The target was a ChrR-like cupin domain-containing protein from a Candidatus Rokubacteria bacterium.

Target sequence: MRLRGRTPAIAALLTIFLTARPVAHAQDEPPMIHMTPDEVRWADSAEVPGLRIAVLAGDPRKAGPYTIRVKFPPGTMTRPHYHPELRTVTVISGTWWAGAGETFDPDATTPLAAGSFAIHFPKRTHFDGAKDDGAVVQINGIGPSATIWVHPEEGHVWVGPTPGRTTK

Starting minibinder: MEKQITIELATDELLEEKKEELVEFFKEVFSNIDDKDAKRLYENLKHADPKIEILLVYEDGEIVEVILLVKDGDNYRVYQIYEKQ

This is the structural model for those sequences.
Amino acid sequence: MRLRGRTPAIAALLTIFLTARPVAHAQDEPPMIHMTPDEVRWADSAEVPGLRIAVLAGDPRKAGPYTIRVKFPPGTMTRPHYHPELRTVTVISGTWWAGAGETFDPDATTPLAAGSFAIHFPKRTHFDGAKDDGAVVQINGIGPSATIWVHPEEGHVWVGPTPGRTTK
Amino acid sequence: MEKQITIELATDELLEEKKEELVEFFKEVFSNIDDKDAKRLYENLKHADPKIEILLVYEDGEIVEVILLVKDGDNYRVYQIYEKQ
């Protein structure tokens, strides 16, 4: 079995790691930050293929409050997982389908339209995502955060049927 | 006072060798997880997508940080850091 990663990348990664951690002082922060939808900076999720994530405030990897958005393509859901911290979820656009428990079932989900609000309590297992319409949600919590996958051997994402697409 | 910092790229063999230490490490990262949660976090490392590189950071021979990197073109991005409080 190959090494989990590639040995040649270590030197480059160490350089980036050592130089990329600026320390901000309180007096260096602006009085406010605002962001229009077009200014949101999306990045591909490494943890959940197909999802895109934007960090609007804070850093979920560190102690302290954070705000992120998650964009679900149509027919894309997370598999069963939970987090150490309480999260509040606001549906920004589309329809977000929320399920609970350790058994993934995309049909055992509740549709939540834009404007809906949800709480993911600490360590309670859930799965969620989008069907035909896609979805964008905003999540607030207090870090450090993690995603704890209940069935990691099955992968982190499920991709299902979308309108006009044949499923396998 | 001088601390010795070392970094290792995790292989499947190294993750298996360090299993018990990583389980205890996760309980030191998160204040509200128990042994079961920490074992799941360990299993999540073991089953990570092959594109994820895992670094174990040691201070005086003890794991103090775990860094998950993802390849993005010709570079790597830090996508997760676990560090002791």

All structures and effects described here were computed, and none was measured.

With D34E and R40M, the binder was expected to bind less tightly. Arg40, on its second helix, had hydrogen-bonded to the target's Tyr82, formed a salt bridge with Glu102 and lain against Tyr82, Ile148 and Val150. Methionine, lacking the charged tip, kept only Ile148, and the binder shifted. Loop residue 34 merely grazed the target's Lys123 either way, so losing arginine was the likelier cause.

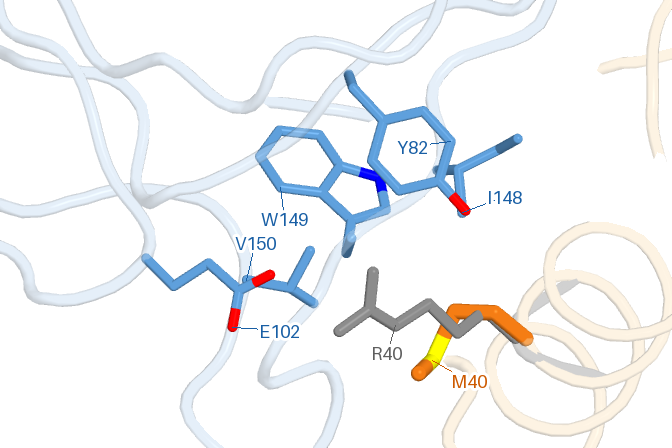
R40M beside target Tyr82, Glu102, Ile148, Trp149 and Val150, with the old side chain gray, the new one orange and the target's residues blue. Here and below, any dashes link polar atoms that lie close in one sampled model; the text follows the consensus of the predictions, so the two can differ.

Swapping in E43M and E53I gave a stronger predicted binder, which became the parent sequence. Met43, on the second helix, only brushed the target's Pro152, as glutamate had, while Ile53, on the second strand, gave up a faint contact with Arg6. Elsewhere, the binder's Arg77 gained a hydrogen bond to the backbone of target Asp44, perhaps an indirect benefit of either replacement.

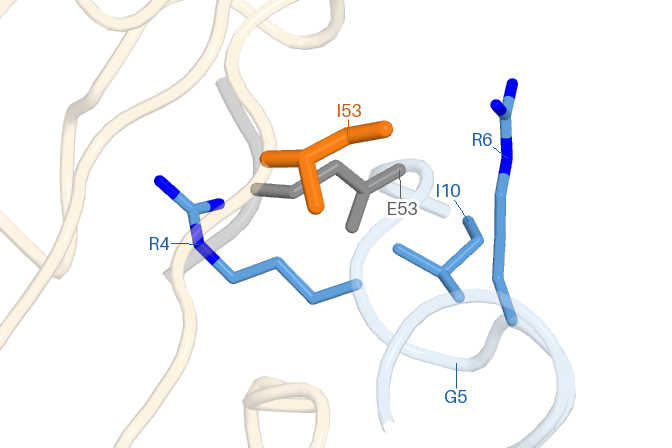
E53I near target Arg4, Gly5, Arg6 and Ile10.

With N44S and A48V in place, the modelled binder engaged the target less well than the parent sequence did. Asn44, on the second helix, had rested against the target's Trp149 and hydrogen-bonded to its backbone. Serine, probably too short to reach, only skimmed Trp149 and Pro152, and the binder moved. Loop residue 48 made no lasting contact in either form.

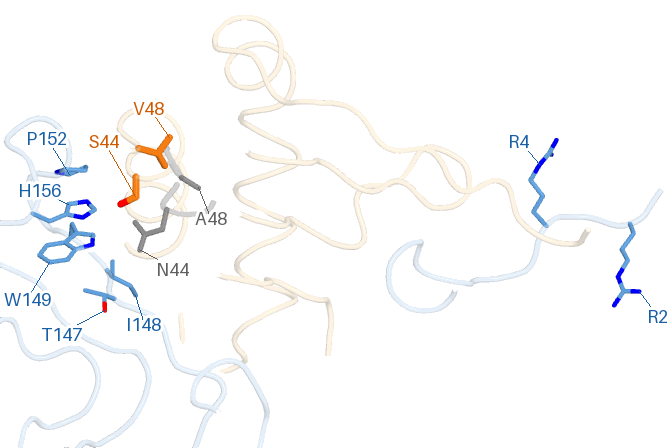
N44S and A48V with target Arg2, Arg4, Trp149, Pro152 and neighbors.

L9F and N44E reduced predicted binding. Neither leucine nor phenylalanine at 9, on the first strand, held on to the target. Glu44 stayed against target Trp149 but traded the backbone hydrogen bond for one to His156. The binder shifted, its Arg40 losing the salt bridge to target Glu102 and its His47 leaving Pro152 and Glu153. Asparagine's amide, which can donate a hydrogen bond, may have helped keep this helix in register.

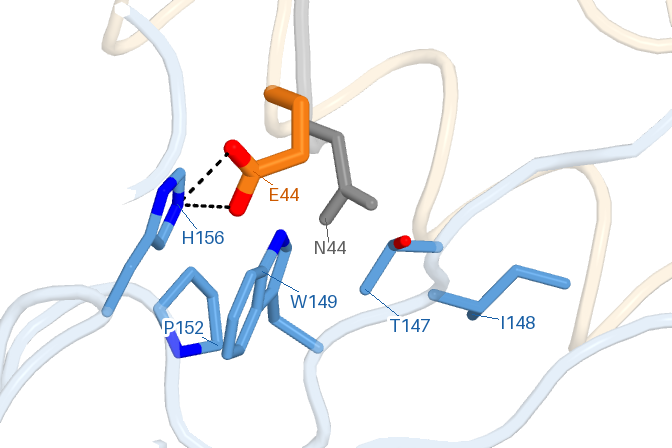
N44E among target Thr147, Ile148, Trp149, Pro152 and His156.

The computed verdict on L9E and Y79F was stabilizing for binding, and both were carried forward. The binder settled differently, with Glu9 hydrogen-bonded to the backbone of target Ala9, a bond leucine's side chain could not make. On the fourth strand, Phe79 lay against target Ala46 and Glu47 just as tyrosine had, so the hydroxyl seemed dispensable. Either replacement could have supplied the gain.

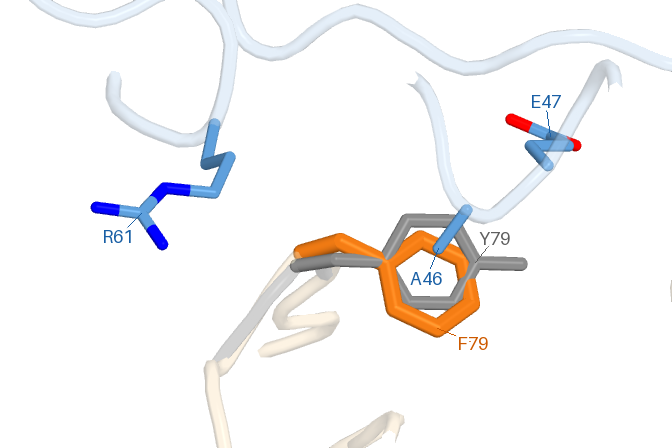
Y79F beside target Ala46, Glu47 and Arg61.

The mutant carrying M43L and F79I was expected to bind less tightly. Leu43 kept the same glancing contact with target Pro152, but Ile79 reached only Ala46 and lost Glu47. A flat aromatic ring apparently spanned this target loop better than a short, branched side chain.

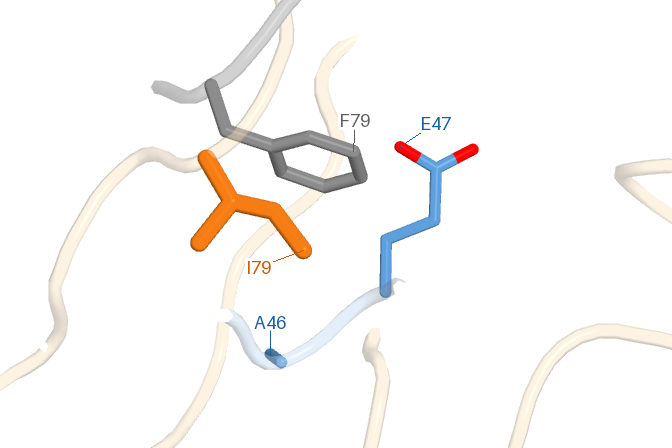
F79I against target Ala46 and Glu47.

Swapping in I54L and I81V left predicted binding about level with the parent sequence, and neither was kept. On the second strand, residue 54 loosened its contact with target Arg6, while neighboring Leu55 picked up target Ile10, possibly in compensation. On the fourth strand, valine at 81 was as marginal against target Arg61 as isoleucine had been.

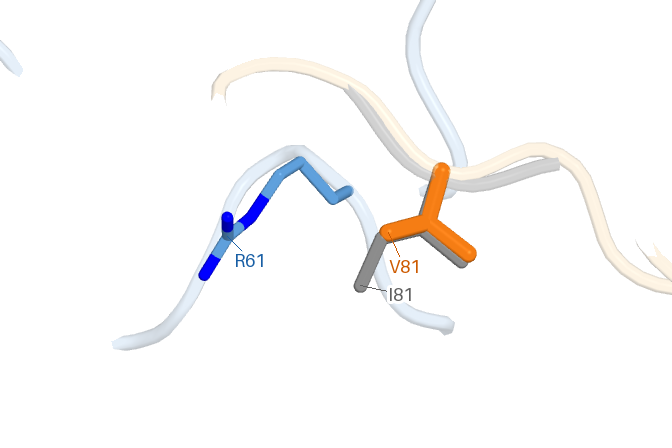
I81V next to target Arg61.

With F25L in place, the target was predicted to be better engaged, and this mutant became the parent sequence. Residue 25, on the first helix, had no consistent target contact before or after. The binder's Gln80, however, gained a hydrogen bond to the backbone of target Ser145. The smaller side chain may have let the binder's own fold settle differently.

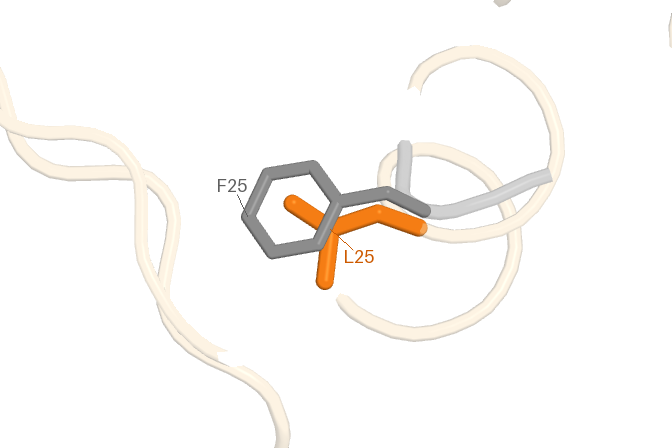
F25L, with no target residue near enough to be drawn.

L41N and M43F sharply reduced predicted binding. This mutant could not be placed on the target reliably, so its contacts were unknown. On the second helix, Leu41 had rested on target Ile148, whereas Met43 had hardly met Pro152. A polar amide facing isoleucine was a plausible culprit, although the bulky Phe43 could not be excluded.

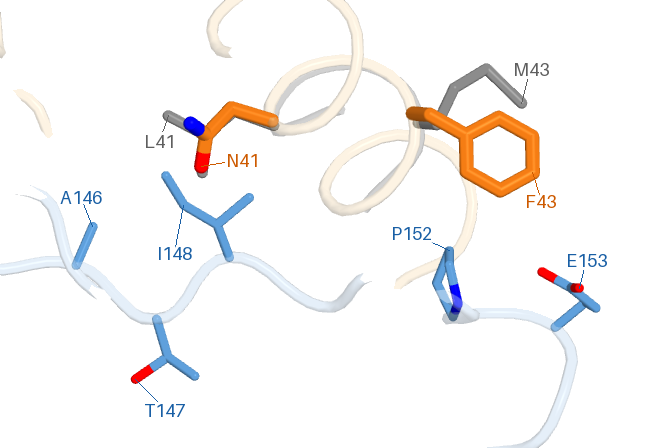
L41N and M43F laid onto the earlier design's pose, near target Ala146, Thr147, Ile148, Pro152 and Glu153.

F30L and N32M, both in the loop before the second helix, were computed to be roughly neutral and were not adopted. Phe30 had covered target Pro84, Pro144, Ser145 and Ala146; leucine retained Pro144 and Ala146. Met32 exchanged asparagine's packing and hydrogen bond at target Pro84 for packing on Pro122, while its backbone still bonded to Lys123. The binder's Asp37 now leaned on Lys123, and its Arg40 lost the hydrogen bond to Tyr82. The new packing may have offset the losses.

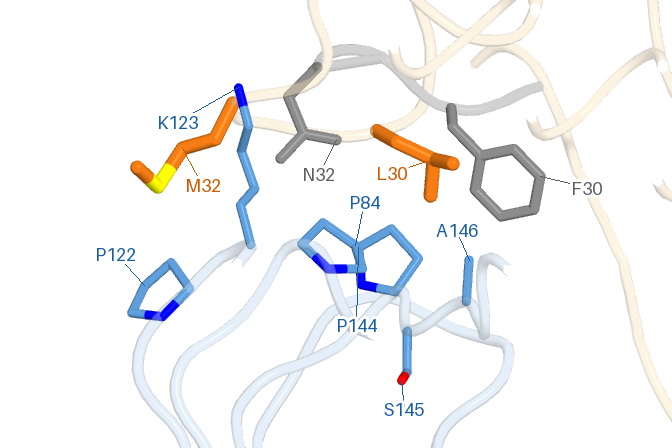
F30L and N32M with target Pro84, Pro122, Lys123 and Pro144 to Ala146.

With F30Y and I33M, the binder was expected to bind about as tightly, and the parent sequence stood. Tyr30 preserved the ring's contacts and added a hydrogen bond to the backbone of target Ser145, but residue 33, in the same loop, left Pro84 for a light touch on Ile148. The binder's Asp37 also packed against target Lys123, and its Glu83 formed a salt bridge with Lys62. Exposed polar bonds compete with water, which might explain the lack of gain.

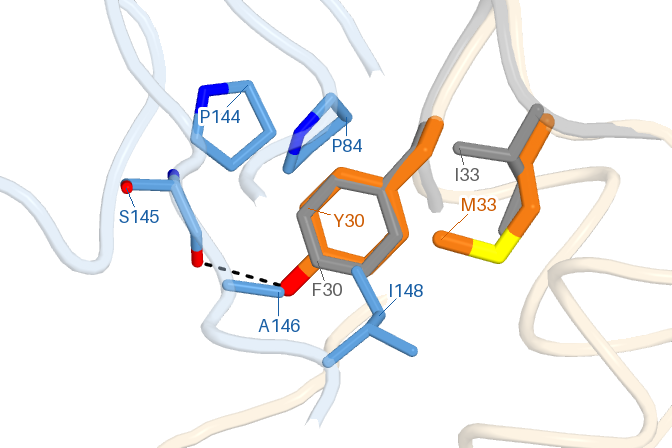
F30Y and I33M with target Pro84, Pro144 to Ala146 and Ile148, the old binder laid onto the new pose.

Swapping in Y42W and D72E produced a stronger predicted binder and a new parent sequence. Residue 42, on the second helix, made no persistent target contact in either form, and the longer Glu72, on the third strand, only just reached target Asp44. The contacts did not explain the improvement.

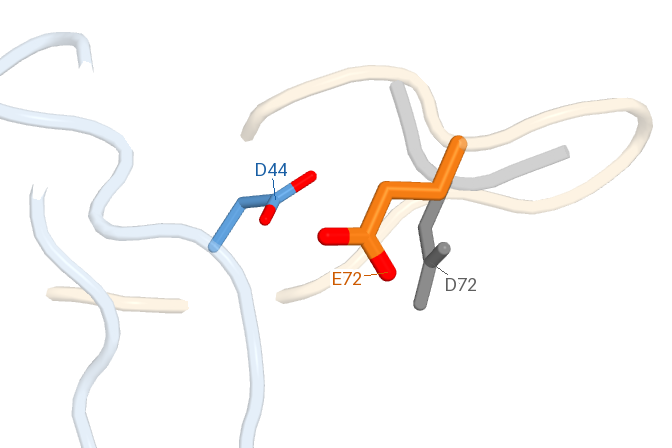
D72E near target Asp44, the old binder laid onto the new pose.

With I7L and N44F in place, the modelled engagement was far worse. Residue 7, on the first strand, remained off the interface. Phe44 touched target Glu47, Trp149 and His156 but could not hydrogen-bond to the Trp149 backbone; the binder shifted, and its His47 left target Pro152. As with serine and glutamate at 44, loss of that bond accompanied a poorer result, here despite broader packing.

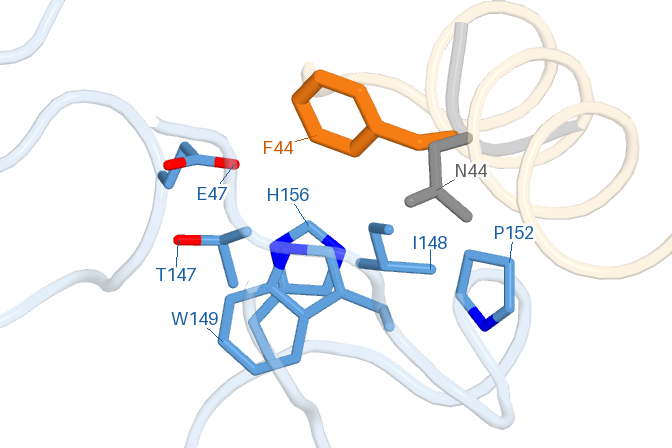
N44F among target Glu47, Trp149, His156 and neighbors.

D37T and I53E greatly reduced predicted binding. Thr37, on the second helix, kept aspartate's hydrogen bond and packing with target Tyr82 and added Ile148, but had no charge to pair with Lys123. The binder moved: its Asn32 lost the hydrogen bond to target Pro84, its Ile33 came off that proline, and its Asn44 switched from the backbone of Trp149 to that of Thr147. The salt bridge may have been an anchor, though Glu53, while making no stable contact, also undid half of an earlier gain.

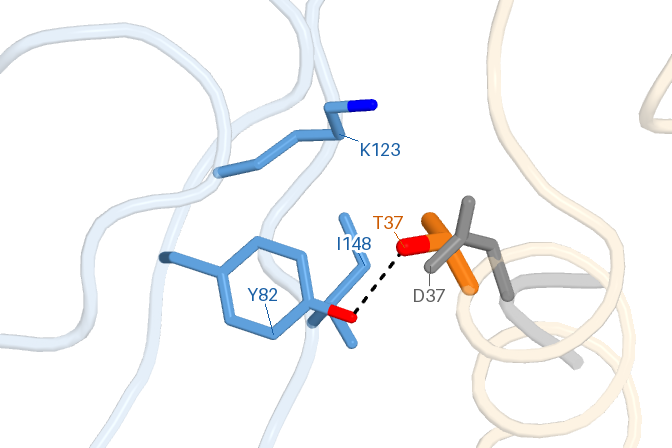
D37T beside target Tyr82, Lys123 and Ile148.

P50E and Q80Y were computed to be strongly destabilizing for binding. Glu50 lost proline's slight contact with target Arg6. Tyr80, on the fourth strand, still hydrogen-bonded to the Ser145 backbone and added packing on target Arg61, Ser145 and Ala146. These contacts did not account for the drop; removing proline may have loosened the binder's loop, or the ring may have crowded the interface.

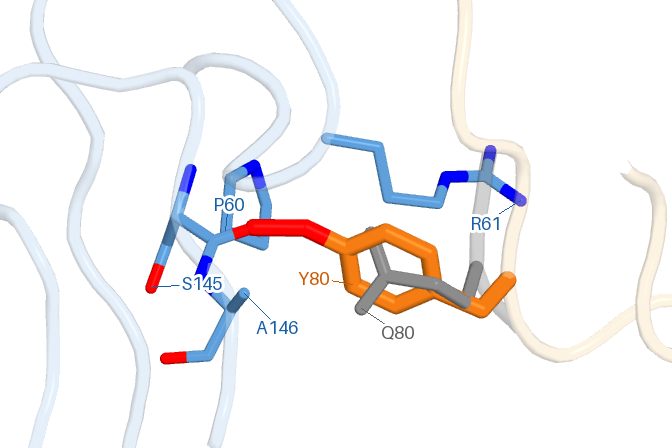
Q80Y with target Pro60, Arg61, Ser145 and Ala146.

With Q4S and E9R, the binder was expected to bind about as tightly, and neither was retained. Residue 4 stayed clear of the target. Arg9 gave up glutamate's packing on target Pro8 and its hydrogen bond to the Ala9 backbone, and the binder shifted, suggesting that this attachment contributed little.

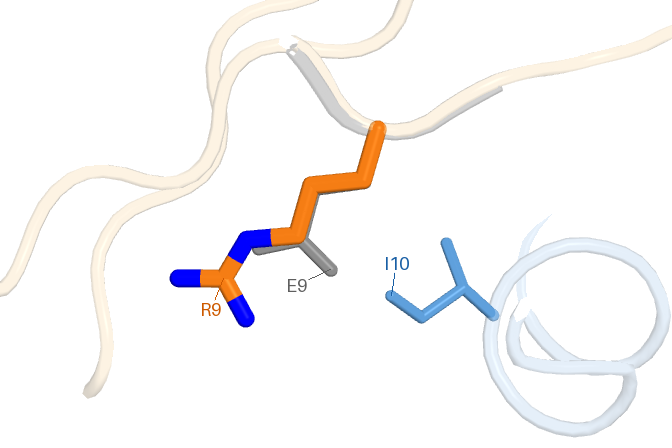
E9R near target Ile10, the old binder laid onto the new pose.

Swapping in F30H and R77L left predicted binding much like that of the parent sequence, which was kept. His30 held target Pro84 and Pro144 but released Ser145 and Ala146, and Leu77, on the fourth strand, lost arginine's hydrogen bond to the Asp44 backbone. None of the lost contacts appeared essential.

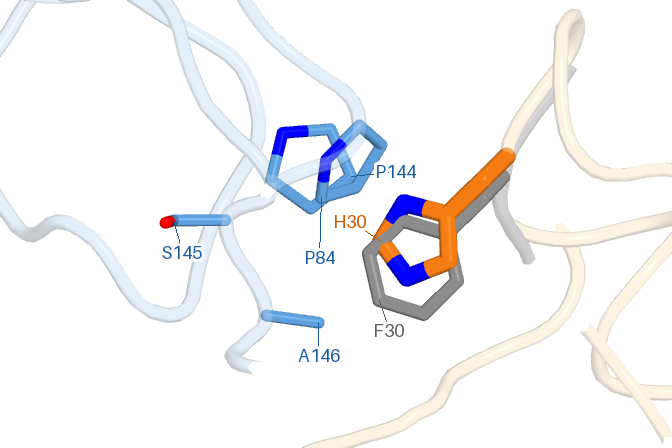
F30H against target Pro84, Pro144, Ser145 and Ala146.

The best design overall thus carried L9E, F25L, Y42W, E43M, E53I, D72E and Y79F. It was predicted to bind far better than the starting design, with a confidently modelled interface.

Final sequence: MEKQITIEEATDELLEEKKEELVELFKEVFSNIDDKDAKRLWMNLKHADPKIIILLVYEDGEIVEVILLVKEGDNYRVFQIYEKQ

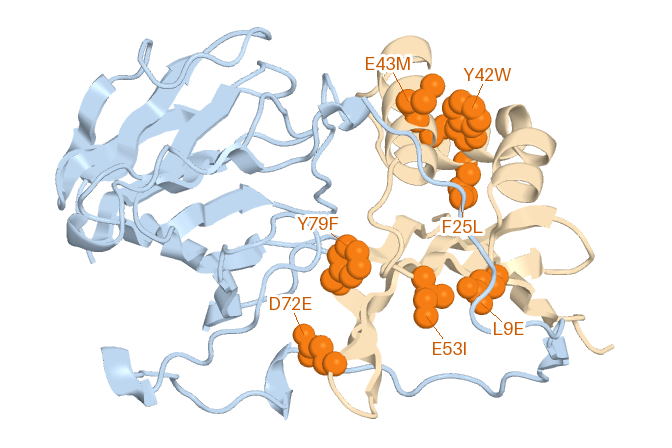
The whole final complex, with the target pale blue, the binder pale orange and the side chains that differ from the start as orange spheres.

Since most replacements came in pairs, the preferences of single positions remained inferences. The predictions favored a binder whose second helix met the target's loops with acidic Asp37 at Tyr82 and Lys123, long, basic Arg40 reaching Tyr82 and Glu102, hydrophobic Leu41 on Ile148, and the amide of Asn44 on the Trp149 backbone. The binder's His47 extended this contact to target Pro152 and Glu153. On the fourth strand, they favored an aromatic ring at 79 across target Ala46 and Glu47, and glutamine at 80 by the Ser145 backbone, with proline retained in the loop at 50.

Binder positions 9, 30, 32, 33 and 77 tolerated the replacements tried, and gains often involved residues that hardly met the target. What the predictions argued against was removing the charge at 37 or 40, making 41 polar, losing the ring at 79, or trading the backbone hydrogen bond of Asn44 for extra bulk.